The target is an HTH MerR-type domain-containing protein from Bacillota, and the sequence used here may be a single domain of it. The site is a mostly helical surface with both hydrophobic and charged side chains.

Target sequence: MTISEVSTKFDLSQDTLRYYERIGLIPPVNRNKNGIREYTEEDCKWVDFIKCMRQSAGLPVEVLIEYVGLFQQGGPED

The binder is a 126-residue nanobody, numbered sequentially along its chain, with three binding loops called CDR1, CDR2 and CDR3.

Starting nanobody: QVQLVESGGGLVQAGGSLRLSCAVSGRTSSISFVGWFRQAPGKEREFVAGIAWLIGFPYVADSAKGRFTISRDNAKNSVYLQMDSLKPEDTALYYCAAREPGSDYSFPSPAAYNYWGQGTQVTVSS

In silico complex, binder last:
């Protein structure tokens, strides 16, 4: 999916999506041959998670950045 | 298509503990969250706890904080709700539910969830 399609699907501005990636709220999104962001199904699950925690649970950005970083290092146990 | 089967409900005295299980099967790669809801007679379904399917991040409702813990067993595709220090007001039918990414509804809302189990009864006597 393109950033425009993700923006529409999740009702998040493209600037918000770029910001989330820049500050580490979501993992880096791959670019295609033309340098355009290509969101995978896994990337969309990350966007859904962050939106839910920010909007519904009201969790601070700093807490979520730390958790994303921990996941990327070792992933979930079990 | 995702299927959810709850187990572990029962009768317990106040102060006791129960562990609920939710076995998740089918296309589990399509879900983003699993949540536990409960419904007491004459009341609306309320969110108890949820866990992000991909990363195992738990979230517990304020009413259950300090007493309930949610976890996931990736090998068994199962989610557990550990309920400690149970009170009579915890008596309810407990449902497991799963959501797909991109719902328009708020995460704690039942409407945000695409798949539901049949429920397991928890009864706490005084």
């Amino acid at each position: 999916m393109t950033i425009s399609e993700v923006s529409t699907k999740f009702d998040l501005s493209q600037d918000t999506l770029r910001y989330y990636e820049r500050i580490g709220l979501i993992p880096p999104v791959n670019r295609n041959k033309n340098g355009i962001r290509e969101y995978t199904e896994e990337d969309c699950k990350w966007v859904d998670f962050i939106k839910c925690m920010r909007q519904s649970a009201g969790l601070p950005v700093e807490v979520l950045i730390e958790y994303v970083g921990l996941f990327q290092q070792g992933g979930p146990e079990d | 298509q995702v299927q959810l089967v709850e187990s572990g409900g029962g009768l317990v005295q106040a102060g006791g503990s129960l562990r609920l299980s939710c076995a998740v099967s089918g296309r589990t790669s399509s879900i983003s969250f699993v949540g536990w809801f409960r419904q007491a007679p004459g009341k609306e379904r309320e969110f108890v706890a949820g866990i992000a399917w991909l990363i195992g991040f738990p979230y517990v409702a304020d009413s259950a904080k300090g007493r309930f813990t949610i976890s996931r067993d990736n090998a068994k595709n199962s989610v557990y709700l550990q309920m400690d220090s149970l009170k009579p007001e915890d008596t309810a039918l407990y449902y497991c539910a799963a959501r797909e990414p991109g719902s328009d509804y708020s995460f704690p809302s039942p409407a945000a969830y695409n798949y539901w189990g049949q429920g397991t009864q928890v009864t706490v006597s005084s």

All structures and binding effects described here are computed, and none has been measured. Each step makes substitutions in the template, the best design so far, and is judged against it.

## Step 1

Q: What do Ser32Gln and Phe33Ala, neighbours in the binder's CDR1, do together?

A: Predicted binding is weaker, and the template stays. Ser32 hydrogen-bonds to target Asp48, while Phe33 rests against target Phe49, Cys52 and Met53. The variant cannot be placed with confidence, so its contacts are unknown. Removing a ring from a hydrophobic patch is a plausible cost, but either substitution could be responsible.

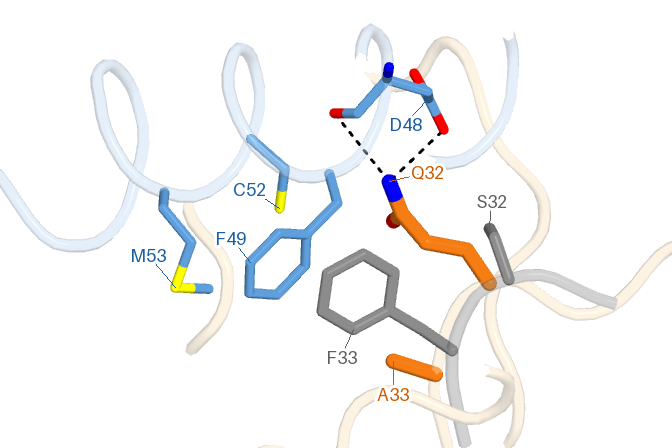
Ser32Gln and Phe33Ala near target Asp48, Phe49, Cys52 and Met53, with old side chains gray, new ones orange and target residues blue. Each close-up shows one of several predicted models, with close polar atoms joined by dashes; the discussion ignores those that don't recur across predictions.

## Step 2

Q: How does the binder fare with Tyr105Glu and Ala111Ser in CDR3?

A: Predicted binding is about the same, so neither is kept. Neither position touches the target steadily, before or after. Elsewhere, binder Arg27 gains a salt bridge to target Glu41 and binder Ser32 meets target Lys45, without evident benefit.

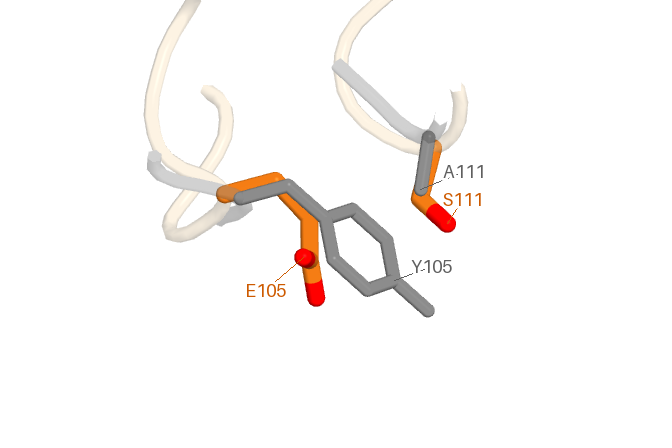
Tyr105Glu and Ala111Ser, with no target residue close enough to draw.

## Step 3

Q: What happens with Phe33Ser alone in CDR1?

A: The prediction is for weaker binding, and Phe33 stays. No reliable pose emerges. This time the loss belongs to one position, and a small polar serine probably cannot replace the ring's cover of target Phe49, Cys52 and Met53.

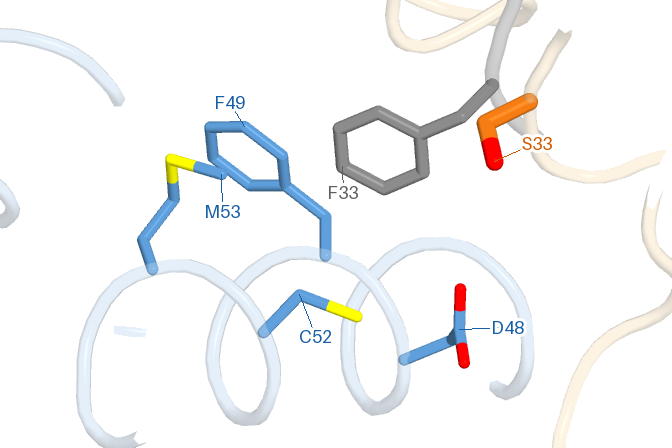
Phe33Ser beside target Asp48, Phe49, Cys52 and Met53.

## Step 4

Q: What follows from Phe57Leu in CDR2 with Arg99Tyr in CDR3?

A: Predicted binding weakens, and both are dropped. In the template, Phe57 lies against target Phe49, Met53, Leu59 and Tyr67, with a backbone hydrogen bond to that tyrosine, and Arg99 forms a salt bridge with target Asp48. Leucine offers less surface and tyrosine lacks the positive charge. Either could matter, and the variant's pose is too uncertain to say more.

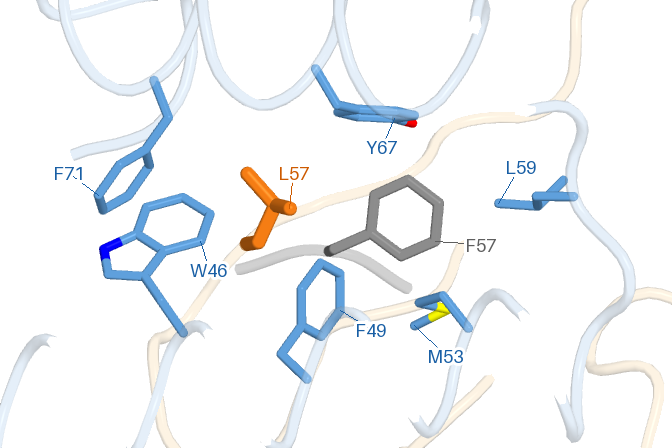
Phe57Leu among target Trp46, Phe49, Met53, Leu59, Tyr67 and Phe71.

## Step 5

Q: What does CDR3's Tyr105Glu do by itself?

A: It leaves predicted binding essentially unchanged and is not adopted. Neither side chain holds a steady contact with the target. The salt bridge from binder Arg27 to target Glu41 reappears, again with no clear gain.

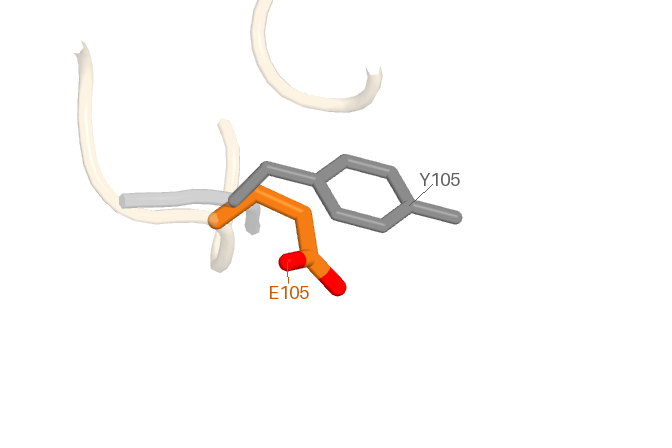
Tyr105Glu, with no target residue near enough to show.

## Step 6

Q: How do Ala52Pro, Phe57Asn and Tyr59Phe affect the design when made together in CDR2?

A: Binding is predicted to be weaker, so the template stands. Ala52 touches target Phe49, Tyr59 touches target Ala57, and Phe57 covers the hydrophobic patch around target Met53. The variant has no dependable pose. Polar asparagine may suit that patch poorly and proline may distort the loop, but the effects cannot be separated.

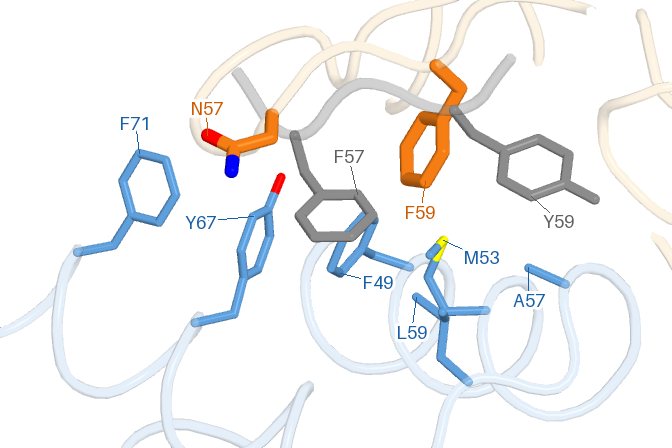
Phe57Asn and Tyr59Phe near target Phe49, Met53, Ala57, Leu59 and Tyr67.

## Step 7

Q: What comes of Phe33Trp in CDR1 with Pro101Met in CDR3?

A: Predicted binding is stronger, and this pair enters the template. Trp33 keeps target Phe49 and Met53 but gives up Cys52. Met101 retains proline's contacts with target Lys45 and Asp48, exchanging Phe10 for Glu41 and Cys44. The broader ring or the longer, flexible chain may fill the interface better, though neither can be credited alone. The gain comes despite binder Ile55 losing its backbone hydrogen bond to target Tyr67.

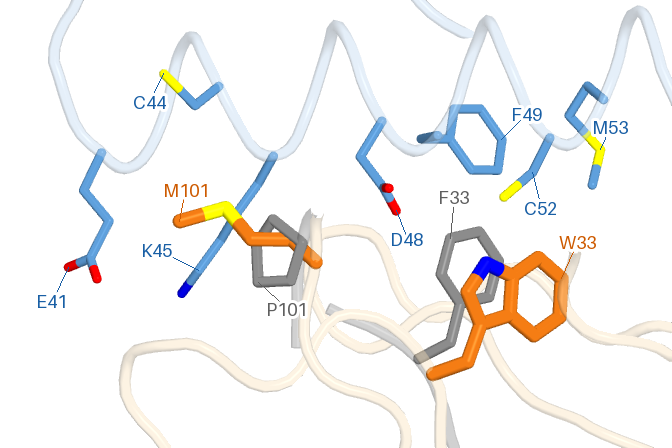
Phe33Trp and Pro101Met near target Glu41, Cys44, Lys45, Asp48, Phe49 and Met53.

## Step 8

Q: What is the effect of Leu54Tyr in CDR2?

A: It gives stronger predicted binding and is carried forward. Leucine lies against target Glu42, Lys45 and Trp46; tyrosine keeps the first two and reaches Phe71 in place of Trp46. Binder Ile55 leaves target Phe71 but recovers its backbone bond to Tyr67. A ring with a polar tip plausibly suits this border between charged and aromatic residues.

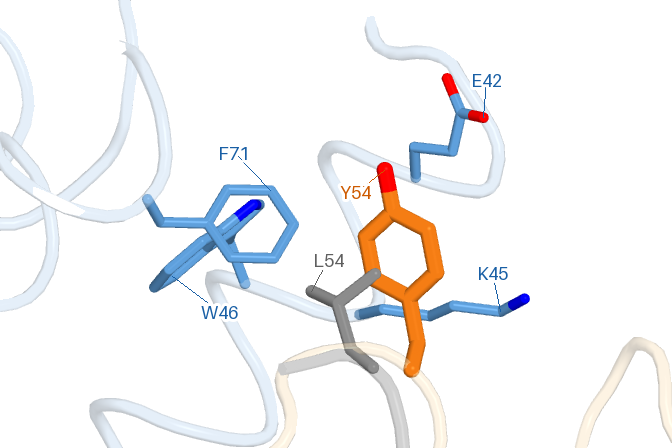
Leu54Tyr beside target Glu42, Lys45, Trp46 and Phe71.

## Step 9

Q: Where does Ile55Met in CDR2, with Met101Asp and Phe107Trp in CDR3, leave the design?

A: Predicted binding is weaker, and none is retained. Met55 trades packing against target Tyr67 for Lys45 while keeping the backbone bond. Asp101 forms a salt bridge with target Lys9 but loses Cys44 and Lys45. Trp107 touches target Cys52, Met53 and Ser56, as phenylalanine does. One possible cost is that Asp101 puts a negative charge against target Asp48.

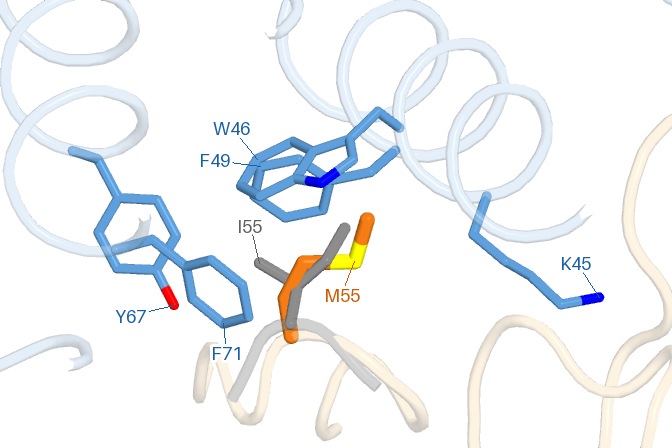
Ile55Met among target Lys45, Trp46, Phe49, Tyr67 and Phe71.

## Step 10

Q: What results from Phe57Tyr and Tyr59Leu in CDR2?

A: The pair weakens predicted binding and is set aside. Tyr57 keeps phenylalanine's partners, target Phe49, Met53, Leu59 and Tyr67. Binder position 59 shifts from target Ala57 to Met53, and binder Pro108 loses target Ser56. Burying a hydroxyl at 57 or removing the ring at 59 could be costly, but the contacts do not settle which.

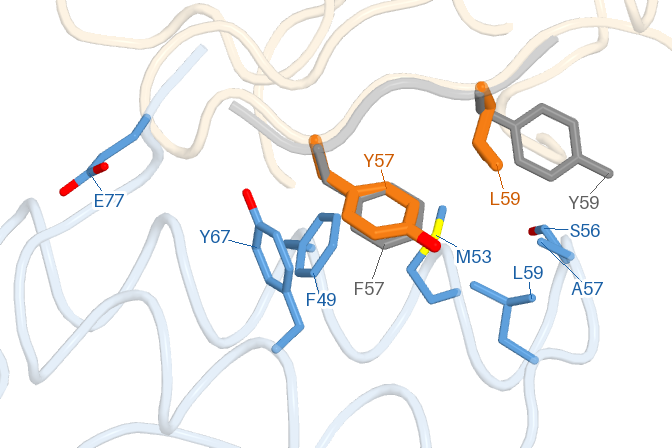
Phe57Tyr and Tyr59Leu near target Phe49, Met53, Ala57, Leu59 and Tyr67.

## Step 11

Q: How does Trp33Ile in CDR1 compare with the template?

A: Its predicted binding is weaker, so tryptophan remains. Isoleucine only grazes target Cys52, whereas tryptophan covers Phe49 and Met53. Binder Phe107 gains target Ala57, but binder Tyr54 and Pro108 lose target Phe71 and Ser56, respectively. Together with the alanine and serine variants, this suggests that position 33 needs a large ring, and that hydrophobicity alone is not enough.

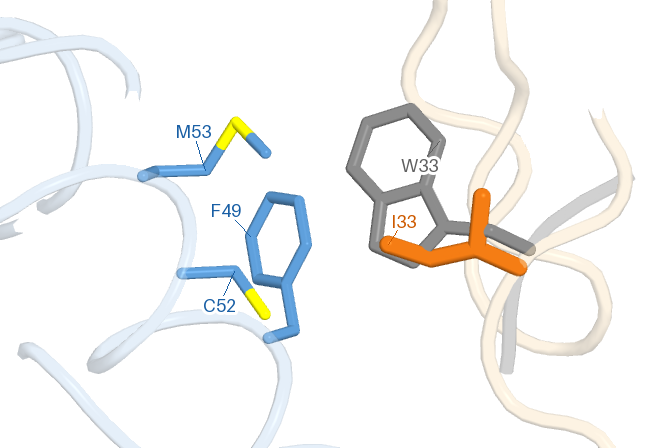
Trp33Ile facing target Phe49, Cys52 and Met53.

## Step 12

Q: What does Tyr105Glu do in CDR3 of the template carrying Trp33, Tyr54 and Met101?

A: Predicted binding holds about level, and the template is unchanged. Neither tyrosine nor glutamate engages the target consistently, so the new charge apparently has nothing to act on.

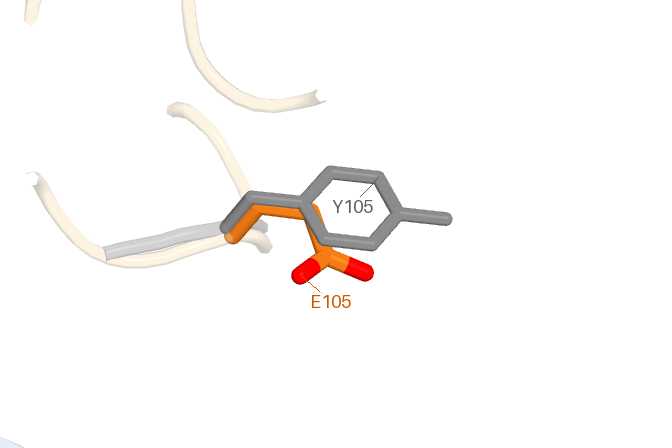
Tyr105Glu, with no target residue within drawing range.

## Step 13

Q: What happens when Tyr54Ile in CDR2 accompanies Met101Pro in CDR3?

A: Weaker binding is predicted, and the template keeps Tyr54 and Met101. Ile54 exchanges target Phe71 for Trp46 and Phe49, while Pro101 adds target Phe10 to methionine's partners. Other contacts appear too, including the salt bridge between binder Arg27 and target Glu41. However, binder Trp33 loses target Phe49, and binder Ile55 loses its backbone bond to target Tyr67. These losses may outweigh the additions.

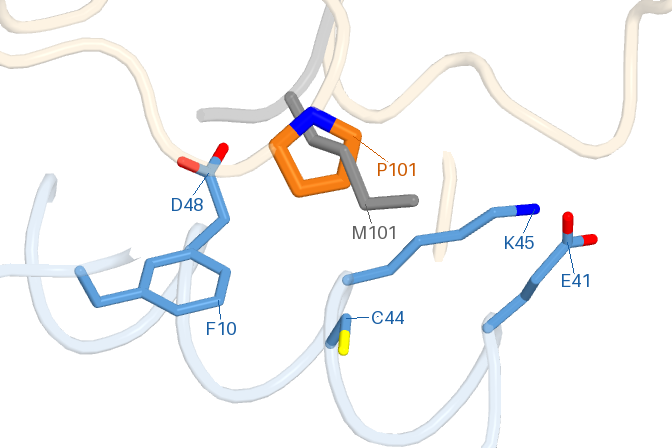
Met101Pro near target Phe10, Glu41, Cys44, Lys45 and Asp48.

## Step 14

Q: What do Ile55Leu in CDR2 and Phe107Tyr in CDR3 bring?

A: Predicted binding is much weaker, and both are discarded. Leu55 packs against target Phe71 instead of Tyr67, and Tyr107 loses target Cys52. Binder Ser106 and Pro108 both release target Ser56, and binder Tyr54 leaves target Phe71, although binder Tyr105 now reaches target Asp48 and Lys51. The added hydroxyl may unsettle CDR3, but leucine's different branching could also contribute.

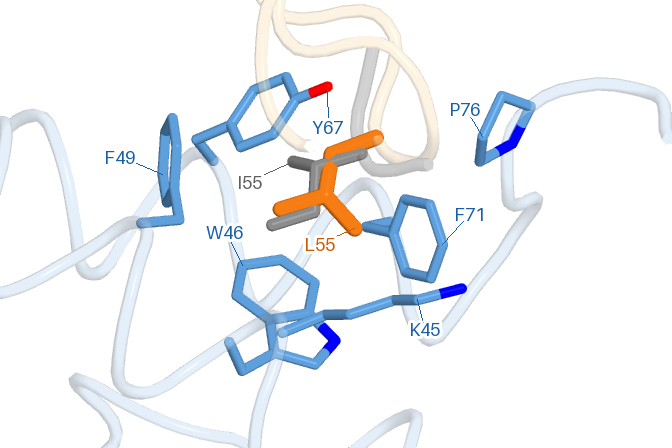
Ile55Leu among target Lys45, Trp46, Phe49, Tyr67 and Phe71.

## Step 15

Q: What is the outcome of Ile55Leu in CDR2 with Met101Leu and Phe107Ile in CDR3?

A: Binding is predicted to be far weaker, leaving the template as it is. Leu55 again trades packing on target Tyr67 for Phe71. Leu101 loses target Cys44, and Ile107 loses target Met53 while gaining a backbone bond to Ser56. Binder Ser29 and Ser32 lose hydrogen bonds to target Lys45 and Asp48, and a new salt bridge from binder Asp104 to target Lys51 evidently does not compensate. Steps 14 and 15 share Leu55, but both also replace Phe107, so the cause remains open.

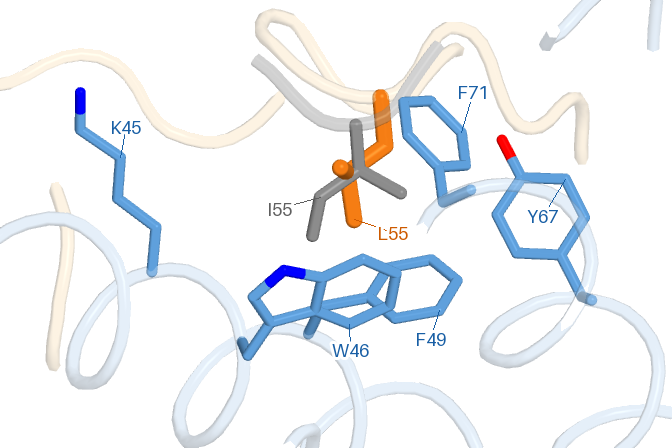
Ile55Leu beside target Lys45, Trp46, Phe49, Tyr67 and Phe71.

## Step 16

Q: How does Ile55Trp in CDR2 fare alongside Ser106Arg and Pro108Leu in CDR3?

A: Predicted binding strengthens, and all three join the template. Trp55 keeps target Trp46, Phe49 and the backbone bond to Tyr67, though it no longer packs on that tyrosine. It adds target Glu42, Lys45 and Phe71, and hydrogen-bonds to the Lys45 backbone. Binder Tyr54 gives up target Glu42 and Phe71, and binder Ser29 loses its bond to target Lys45.

Arg106 and Leu108 only brush target Ser56, which their predecessors contact, but binder Tyr105 now lies against target Lys51, Gln55 and Ser56. The gain could come from tryptophan's broad ring, a repositioned CDR3, or both.

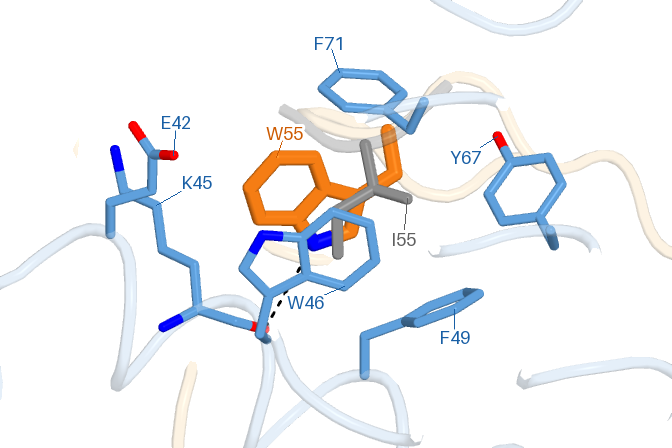
Ile55Trp among target Glu42, Lys45, Trp46, Phe49, Tyr67 and Phe71.

## Step 17

Q: What does CDR3's Tyr105Glu do in this template?

A: Predicted binding is stronger, and Glu105 is kept. Glutamate retains tyrosine's partners and adds target Cys52, a salt bridge to Lys51 and a backbone hydrogen bond to Ser56. Binder Ser103 also settles against target Phe10 and makes backbone hydrogen bonds with Lys9 and Lys51. The same substitution is neutral in steps 2, 5 and 12, so the charge seems to help only once the loop holds it near the lysine.

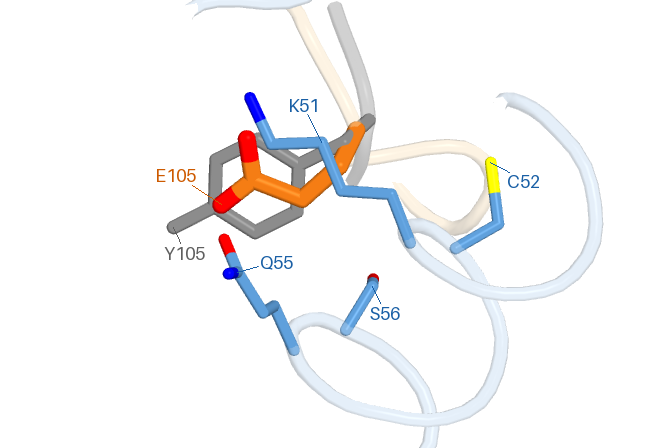
Tyr105Glu beside target Lys51, Cys52, Gln55 and Ser56.

## Step 18

Q: What follows from Leu108Met in CDR3?

A: Predicted binding is much weaker, and leucine stays. Methionine packs against target Ser56, which leucine hardly reaches, and binder Arg106 does so too. Yet binder Ser103 loses target Lys9, Phe10 and Lys51, while binder Asp104 comes close to the like charge of target Asp11. A closer local fit appears to pull the rest of the loop out of place.

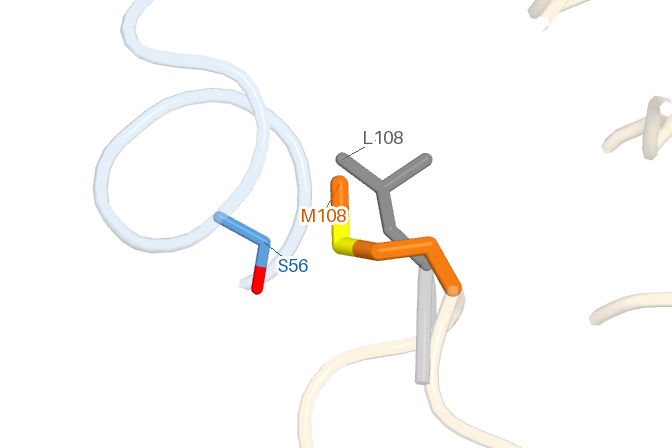
Leu108Met near target Ser56.

## What the target wants

The best design is the template from step 17, carrying Phe33Trp, Leu54Tyr, Ile55Trp, Pro101Met, Tyr105Glu, Ser106Arg and Pro108Leu. Its predicted binding is far stronger than the starting nanobody's, and its interface is modelled with confidence.

Final nanobody: QVQLVESGGGLVQAGGSLRLSCAVSGRTSSISWVGWFRQAPGKEREFVAGIAWYWGFPYVADSAKGRFTISRDNAKNSVYLQMDSLKPEDTALYYCAAREMGSDERFLSPAAYNYWGQGTQVTVSS

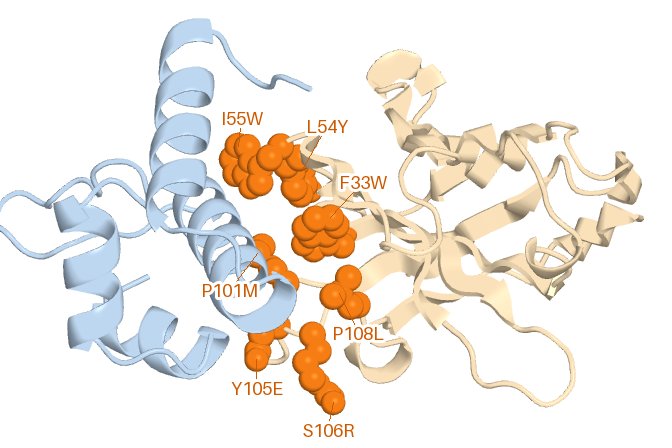
The final complex, with the target pale blue, the binder pale orange and side chains that differ from the start as orange spheres.

The predictions favor an aromatic core over the hydrophobic surface around target Phe49 and Met53. That means a large ring at binder position 33, tryptophan at 55, and phenylalanine at 57 and 107. Tyrosine at 54 and methionine at 101 suit the flanks beside target Lys45. The evidence for 55, 57, 101 and 107 comes only from combined substitutions.

Around this core, the favored design matches the target's charges. Binder Arg99 pairs with target Asp48, which also takes hydrogen bonds from binder Ser32 and Gly102. Binder Glu105 pairs with target Lys51, provided CDR3 is positioned for it.

The predictions argue against small or aliphatic side chains at binder position 33 and against methionine at 108. More tentatively, they disfavor replacing Phe57 or Phe107, or bringing acidic residues close to target Asp48 or Asp11. Above all, they favor keeping CDR3 seated, with binder Ser103 against target Lys9, Phe10 and Lys51, over any added local contact that displaces it.